Mutating a nanobody against a bacterial acetyltransferase

The target is a bacterial acetyltransferase: MPALGELRSLAWGGADDGARWAAVLPRSLTWVTAHDGARLVGFVNIAWDGGAHAFLLDTTVHPDWQRRGVGTQLVQAGIRATREHAGVEWLHVDFETHLTAFYAACGFTPTAAGLLRLHP

The binder starts as this nanobody, numbered sequentially rather than by an antibody scheme: QVQLQESGGGLVQPGGSLRLSCAASGFTSGIIRSSWVRQAPGEGREWVSSIDHNTDTLYYADSVKGRFTIARDNVKNTLYLLMDSLKSDDTAVYYCARLTLRDNTIYISWGQGTQVTVSS

Computed backbone of the complex, before any changes:
Amino acid sequence: MPALGELRSLAWGGADDGARWAAVLPRSLTWVTAHDGARLVGFVNIAWDGGAHAFLLDTTVHPDWQRRGVGTQLVQAGIRATREHAGVEWLHVDFETHLTAFYAACGFTPTAAGLLRLHP
Amino acid sequence: QVQLQESGGGLVQPGGSLRLSCAASGFTSGIIRSSWVRQAPGEGREWVSSIDHNTDTLYYADSVKGRFTIARDNVKNTLYLLMDSLKSDDTAVYYCARLTLRDNTIYISWGQGTQVTVSS
Repeated sequence: MPALGELRSLAWGGADDGARWAAVLPRSLTWVTAHDGARLVGFVNIAWDGGAHAFLLDTTVHPDWQRRGVGTQLVQAGIRATREHAGVEWLHVDFETHLTAFYAACGFTPTAAGLLRLHP
Repeated sequence: QVQLQESGGGLVQPGGSLRLSCAASGFTSGIIRSSWVRQAPGEGREWVSSIDHNTDTLYYADSVKGRFTIARDNVKNTLYLLMDSLKSDDTAVYYCARLTLRDNTIYISWGQGTQVTVSS
């Protein structure tokens, strides 16, 4: 998981958050990584609470591999992995408006979503 | 690990045609996407075309759409790029790439590249 913190820092900026993922991933339904050789270049998390809904979160692609199909394959692999879990009925994703066509092509139906910042 | 070998590059006049091949060998199970990527001198890598192996959907960069055709032979495990109406801007080293999915991990494998030169 140290490599995941480094990837997220490169892709999103900010401090290396690698240690927090040790707490997150055991609670996830699953996750998908992408590698170029030994190098971690992509990641997506599927969050879940044991019920009928799962959430595709934290899609991260190394800047040097962005716009080269890695993000698409991460999302598609995440969808396939979630479908293998019989108890999950819905996979959710939140996205910025300019990504509407991308997620629609992956099979998501757009719906309204809301975000509330809990700690300013 | 899948091993990839490109062939079919060479020197061609503007307006000419070439067929590139990429033979896959070694551990070839789990291939989910195959791509052609090119790199012109002094430039970054540019995605050219892809096949999604689950849907057989073909994708092309705008710069090559209508001129290039991607195809595959599942029996021979070979990927092709048929390039027509070649222009000097198409001069590059062409790499094949294959994405394999195993145990929720995507692995990117690259060939060594084949040189295409379009020059009068």

Every structure and outcome here is computed, and none comes from a measurement.

With L101S, would the binder hold the target more firmly? No, it is predicted to hold less firmly. Leu101, in the binder's CDR3 loop, rests against Ala77 on a target helix. With serine there, the binder has no reliable placement, so its new contacts are unknown. A small polar side chain is probably a poor partner for alanine's methyl group. The starting sequence remains the working design.

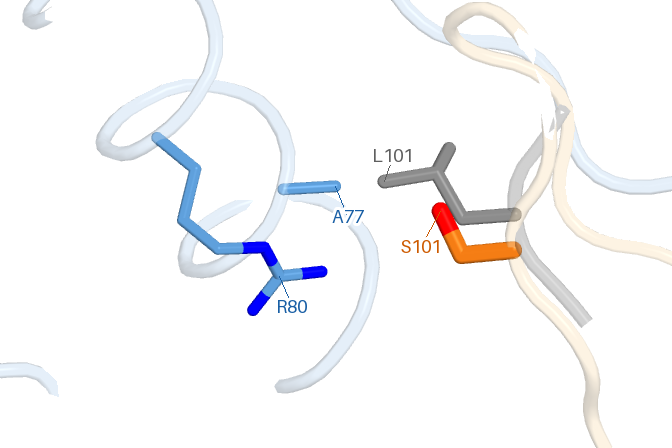
L101S beside target Ala77 and Arg80, with the old side chain in gray, the new one in orange and target residues in blue. The close-ups each come from a single predicted structure, whose polar contacts are dashed; the discussion ignores those that don't recur across predictions.

Is L101D likely to make the binder stickier? No, it is expected to be less sticky, and again its position on the target is uncertain. Aspartate branches much as leucine does, but it is shorter and charged, and shedding water to lie against target Ala77 would presumably be costly.

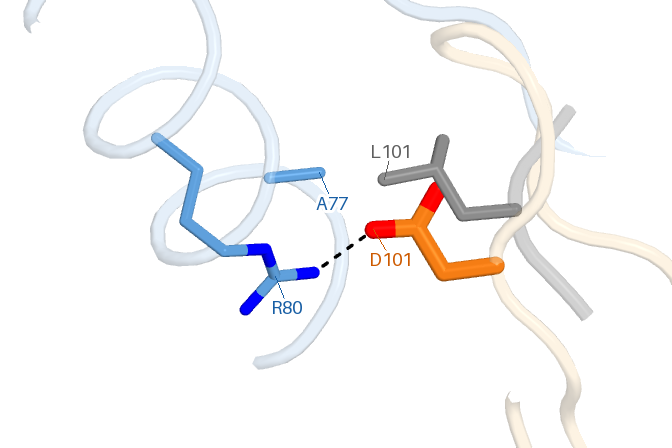
L101D with target Ala77 and Arg80.

Would one anticipate the I106M variant to bind less well than the working design? Yes, weaker binding is predicted. The binder's Ile106, in CDR3, nestles among target Val32, Ala34, Gln73 and Leu74, while its backbone hydrogen bonds to the backbone of target Thr33 and His35. The variant yields no dependable complex. Methionine is also nonpolar, but it is longer and more flexible, which suggests that shape matters here.

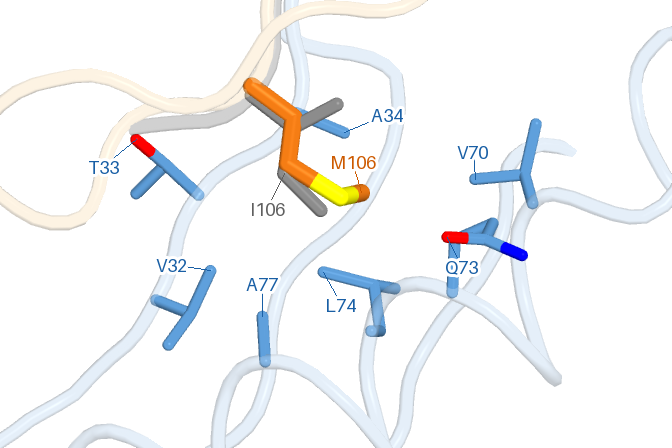
I106M among target Val32, Ala34, Gln73 and Leu74.

If the binder carried I108Y, would its grip be firmer? No, the computed grip is weaker. Ile108 of CDR3 lies against target His35 and also pairs with its backbone. Where the tyrosine variant sits is unclear, though its large ring may be hard to fit so close to the target strand.

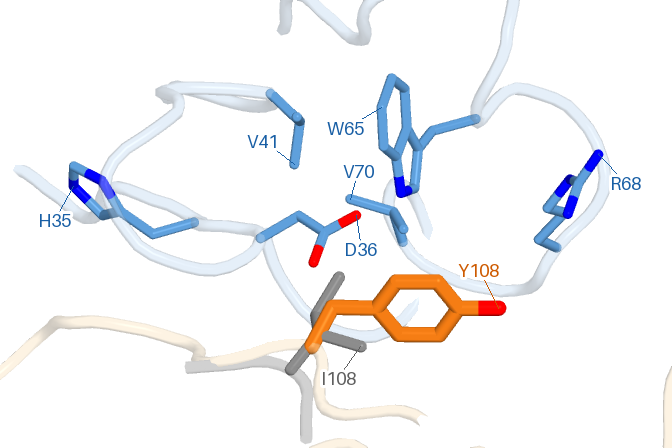
I108Y near target His35, Asp36 and Trp65.

Is I108S, at the same position, likely to make the binder stickier? No, it is predicted to be less sticky, with no trustworthy arrangement on the target. Serine is unlikely to crowd anything, but it offers little surface to target His35. With both a larger and a smaller residue faring worse, isoleucine's size and nonpolar character seem to suit the site.

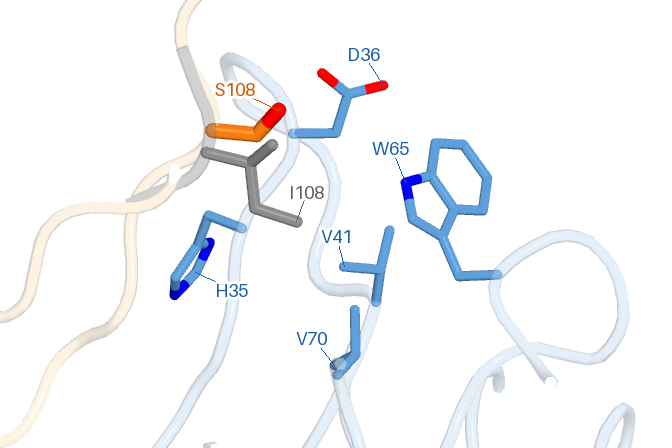
I108S near target His35, Asp36 and Trp65.

Should we anticipate weaker binding from I106T? Yes, the prediction is weaker binding, and the variant's contacts cannot be established. Threonine keeps the branch next to the backbone that favors an extended strand, but it is shorter and bears a hydroxyl. It probably fills the nonpolar space by target Val32, Ala34 and Leu74 less well.

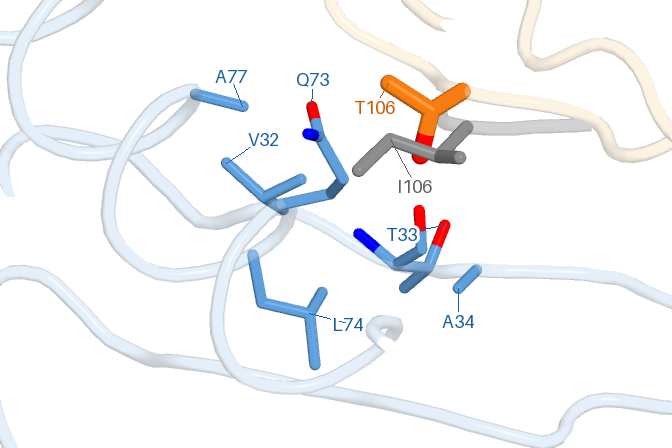
I106T laid onto the earlier design's pose, among target Val32, Ala34, Gln73 and Leu74.

Would T105Q give the binder a firmer hold? No, the modelled hold is about as firm as before. Thr105 of CDR3 hydrogen bonds to target Thr33 and leans on His35, whereas glutamine only grazes them. Meanwhile the binder's Tyr107 gains contact with target His35, and its Ile108 with target Asp36, perhaps offsetting the loss. Threonine stays.

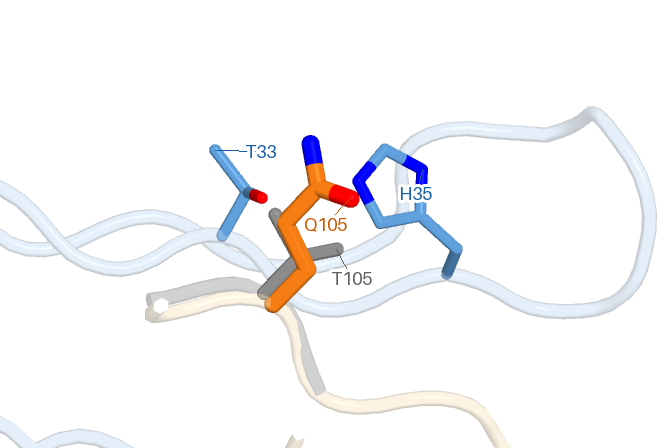
T105Q with target Thr33 and His35.

Is L58I likely to make the binder stickier? Yes, it is predicted to be stickier. Position 58 lies in the binder's CDR2, where neither leucine nor isoleucine makes lasting contact with the target. Elsewhere, binder Asp52 gains a hydrogen bond to target Gln73, and binder Leu99 and Ile108 meet target Val70 and Asp36, respectively. The effect may be indirect, but the contacts do not show how it arises. L58I enters the working design.

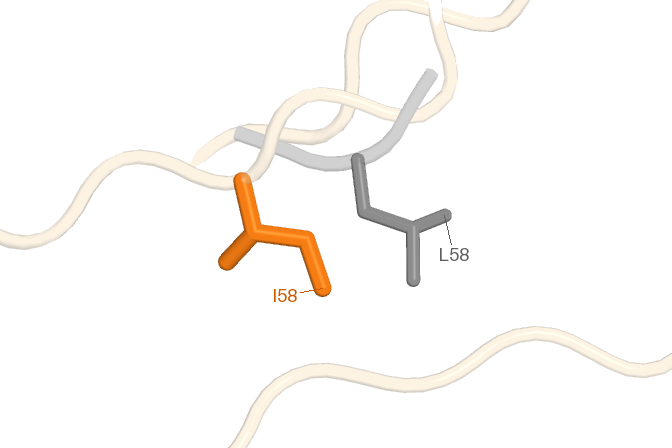
L58I, with no target residue near enough to be drawn.

With Ile58 in place, would one anticipate I108Y to weaken binding? Yes, much weaker binding is predicted. The binder's Ile108 now touches target His35, Asp36 and Trp65, and tyrosine again leaves the complex ill defined. Aromatic neighbors might seem to invite another ring, but there may be no room for one.

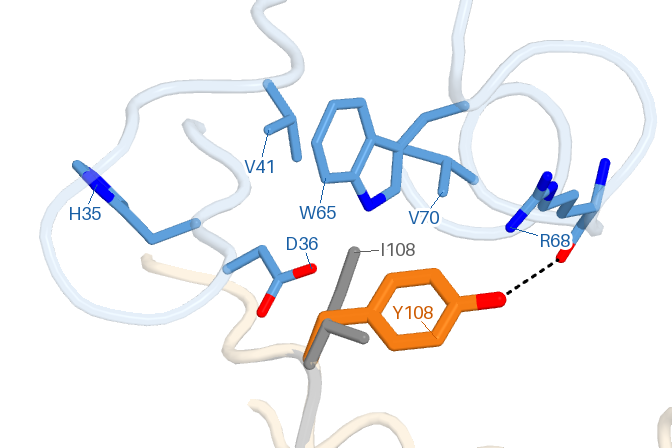
I108Y beside target His35, Asp36, Trp65 and Arg68.

With I106V, would the binder hold on more firmly? No, the computed hold is far weaker, and no clear binding arrangement emerges. Valine is just one carbon smaller than isoleucine, and is likewise branched and nonpolar. Taken with methionine and threonine, it suggests that the space between target Val32, Ala34 and Leu74 demands a close match in both volume and shape.

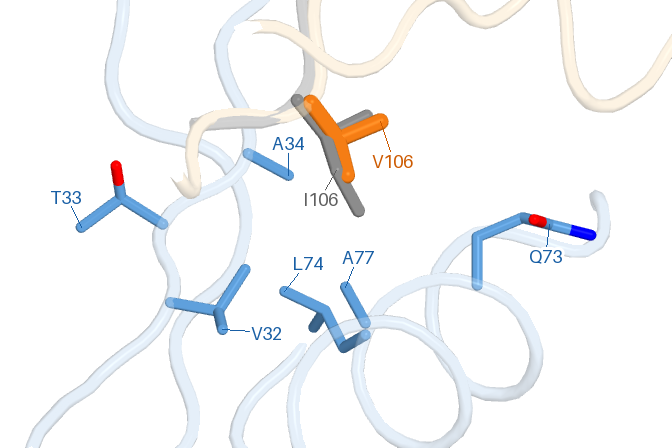
I106V among target Val32, Ala34, Gln73 and Leu74.

Is L101D likely to make the current working design stickier? No, it is expected to be far less sticky. The binder's Leu101 still covers target Ala77, and the aspartate variant cannot be placed with any assurance. Target Arg80 is nearby, but any attraction to it apparently fails to repay the loss of leucine.

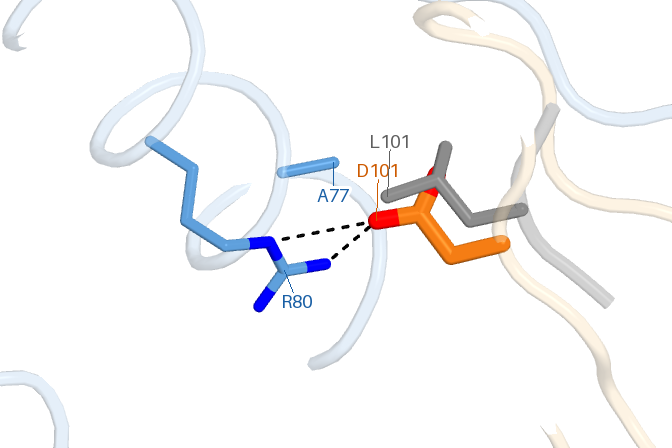
L101D next to target Ala77 and Arg80.

Would one anticipate the T105L variant to bind less well? No, comparable binding is predicted. In the working design, Thr105 rests on target His35, while leucine scarcely reaches that residue or Thr33. The binder's Asn54 gains a hydrogen bond to target Gln76, and its Asn104 bonds to the backbone of target Trp31 and touches Val32. The side chain at 105 seems to matter little, and the mutation is not kept.

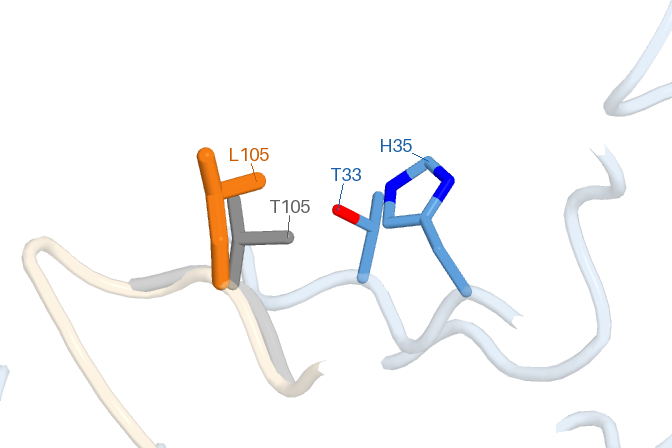
T105L with target Thr33 and His35.

If the binder carried Y107L, would it grip more firmly? Yes, a firmer grip is predicted. Tyr107 of CDR3 only brushes target His35, whereas leucine settles against it, perhaps because a more compact side chain fits the ring better. Binder Asn104 gains a hydrogen bond to the backbone of target Trp31 and contact with Val32, although binder Thr105 loses touch with target His35. Y107L joins L58I in the working design.

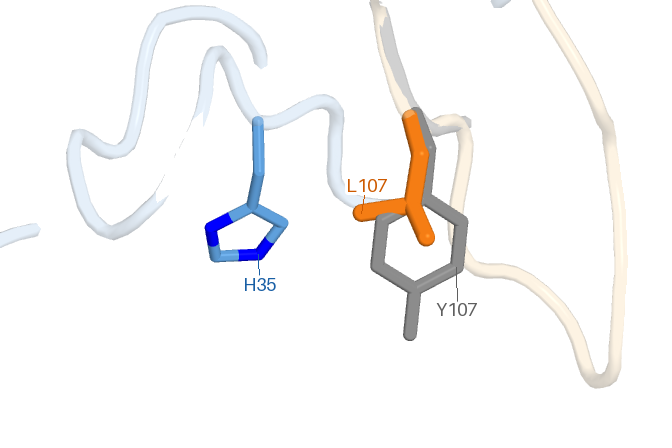
Y107L beside target His35.

Is D52T likely to make the binder stickier? No, it is predicted to be far less sticky. Asp52, in CDR2, hydrogen bonds to Gln73 on the target helix, and threonine makes only glancing contact there. A carboxylate is a good acceptor for glutamine's amide, and threonine's hydroxyl probably lacks the reach or orientation to replace it.

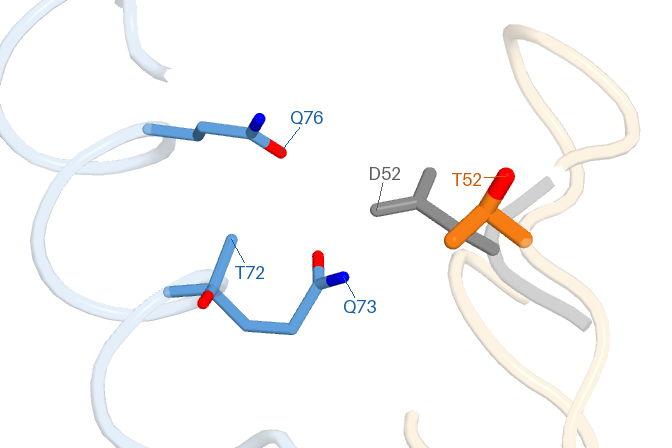
D52T with target Thr72, Gln73 and Gln76.

Should we anticipate weaker binding from L99M? No, the prediction is better binding. At this stage Leu99 of CDR3 lies against target Gln73, while methionine spans both Val70 and Gln73. Its longer, flexible chain may follow the helix surface more closely. Binder Asn54 also gains hydrogen bonds to target Gln73 and Gln76, while binder Asn104 loses its bond to target Trp31. L99M is carried forward.

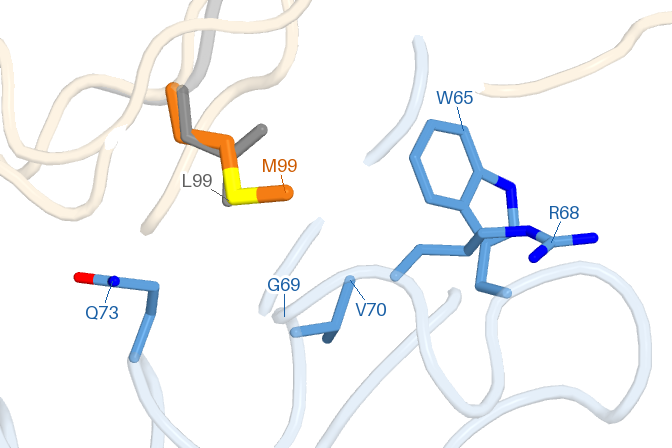
L99M near target Gly69, Val70 and Gln73.

Would N54D give the binder a firmer hold? No, the computed hold is about the same. Asn54 of CDR2 hydrogen bonds to target Gln73 and Gln76, and aspartate trades those bonds for a salt bridge with target Arg80. Charged groups must give up some water to pair, which may be why the exchange comes out even. The working design keeps asparagine.

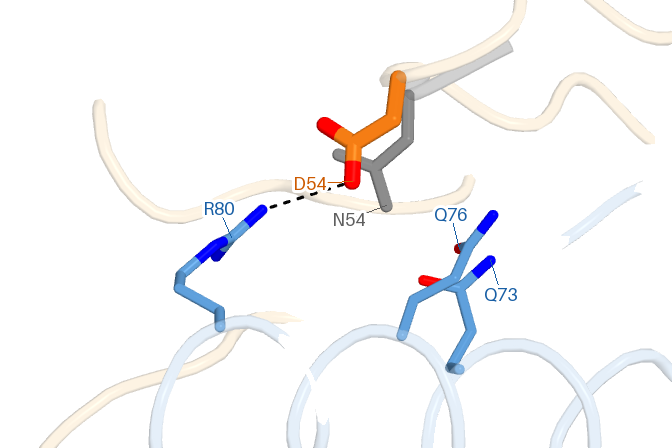
N54D with target Gln73, Gln76 and Arg80.

Is L101H likely to make the binder stickier? No, it is expected to be much less sticky. Histidine keeps leucine's contact with target Ala77 and adds a hydrogen bond to Arg80, and binder Asn104 regains its bond to target Trp31. However, binder Asn54 loses its bond to target Gln73, and binder Asn104 and Ile108 lose their packing against target Val32 and His35, respectively. Like serine and aspartate, histidine may be too polar to seat the loop as leucine does.

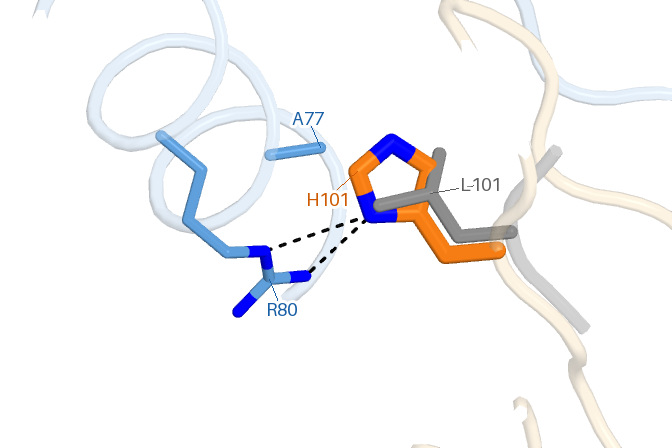
L101H beside target Ala77 and Arg80.

Would one anticipate the I32D variant to bind less well than the working design? Yes, far weaker binding is predicted. The binder's Ile32, in CDR1, presses against target Gln73, while aspartate hardly engages either Gln73 or Arg80. Binder Asp52 and Asn54 lose their hydrogen bonds to the helix, possibly because the new charge repels Asp52. Binder Met99 gains contact with target Gly69, but binder Arg45 comes up against target Arg68, bringing like charges together.

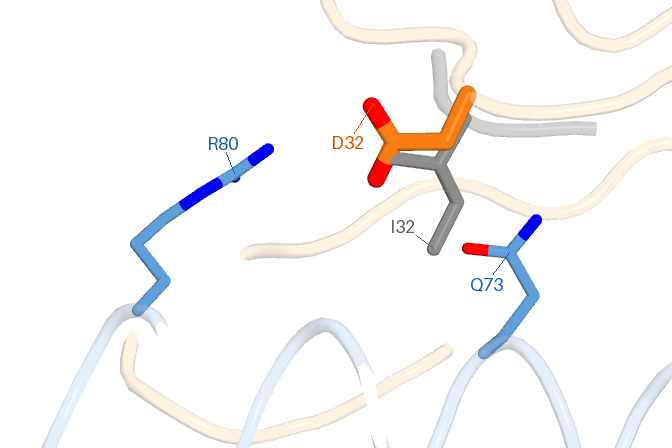
I32D with target Gln73 and Arg80.

The best design overall carries L58I, L99M and Y107L, and it is predicted to bind far better than the start, through a confidently modelled interface: QVQLQESGGGLVQPGGSLRLSCAASGFTSGIIRSSWVRQAPGEGREWVSSIDHNTDTIYYADSVKGRFTIARDNVKNTLYLLMDSLKSDDTAVYYCARMTLRDNTILISWGQGTQVTVSS

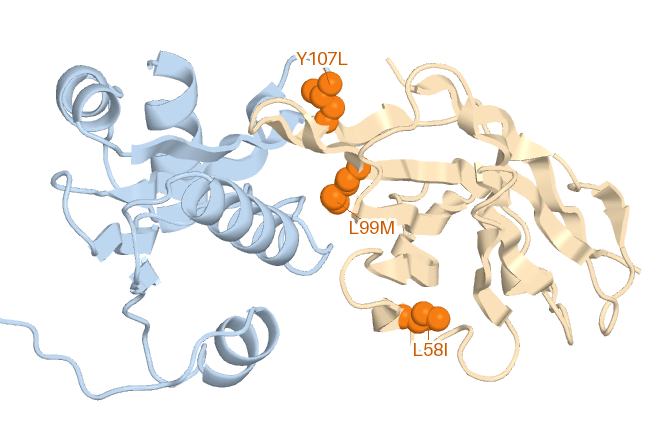
The whole final complex, with the target in pale blue, the binder in pale orange and the side chains that differ from the start as orange spheres.

So what does this target want from a binder? The predictions favor a CDR3 that runs alongside the target strand, with binder Asn104, Ile106 and Ile108 pairing with the backbone at target Thr33 and His35. They favor isoleucine at binder positions 106 and 108 over every replacement tried, and leucine over tyrosine at 107, against target His35. Position 105 tolerates glutamine or leucine without gain. The binder's framework Trp47 and Trp110 flank target Trp65, though no trial tests them.

Along the target helix, the predictions favor nonpolar binder side chains: Met99 on target Val70 and Gln73, Leu101 on target Ala77, and Ile32 on target Gln73. They also favor binder Asp52 as a hydrogen bond partner for target Gln73, while asparagine and aspartate serve about equally at binder position 54. Away from the interface, isoleucine is preferred at 58 for reasons that remain unclear.

The changes to avoid, by these predictions, are polar or charged residues in place of the binder's Ile32 and Leu101, even modest changes of shape at 106, a bulky ring or a small polar group at 108, and loss of the hydrogen bond from 52. A new bond to target Arg80 brings no predicted benefit in the variants that make one, so each added contact has to be weighed against those given up.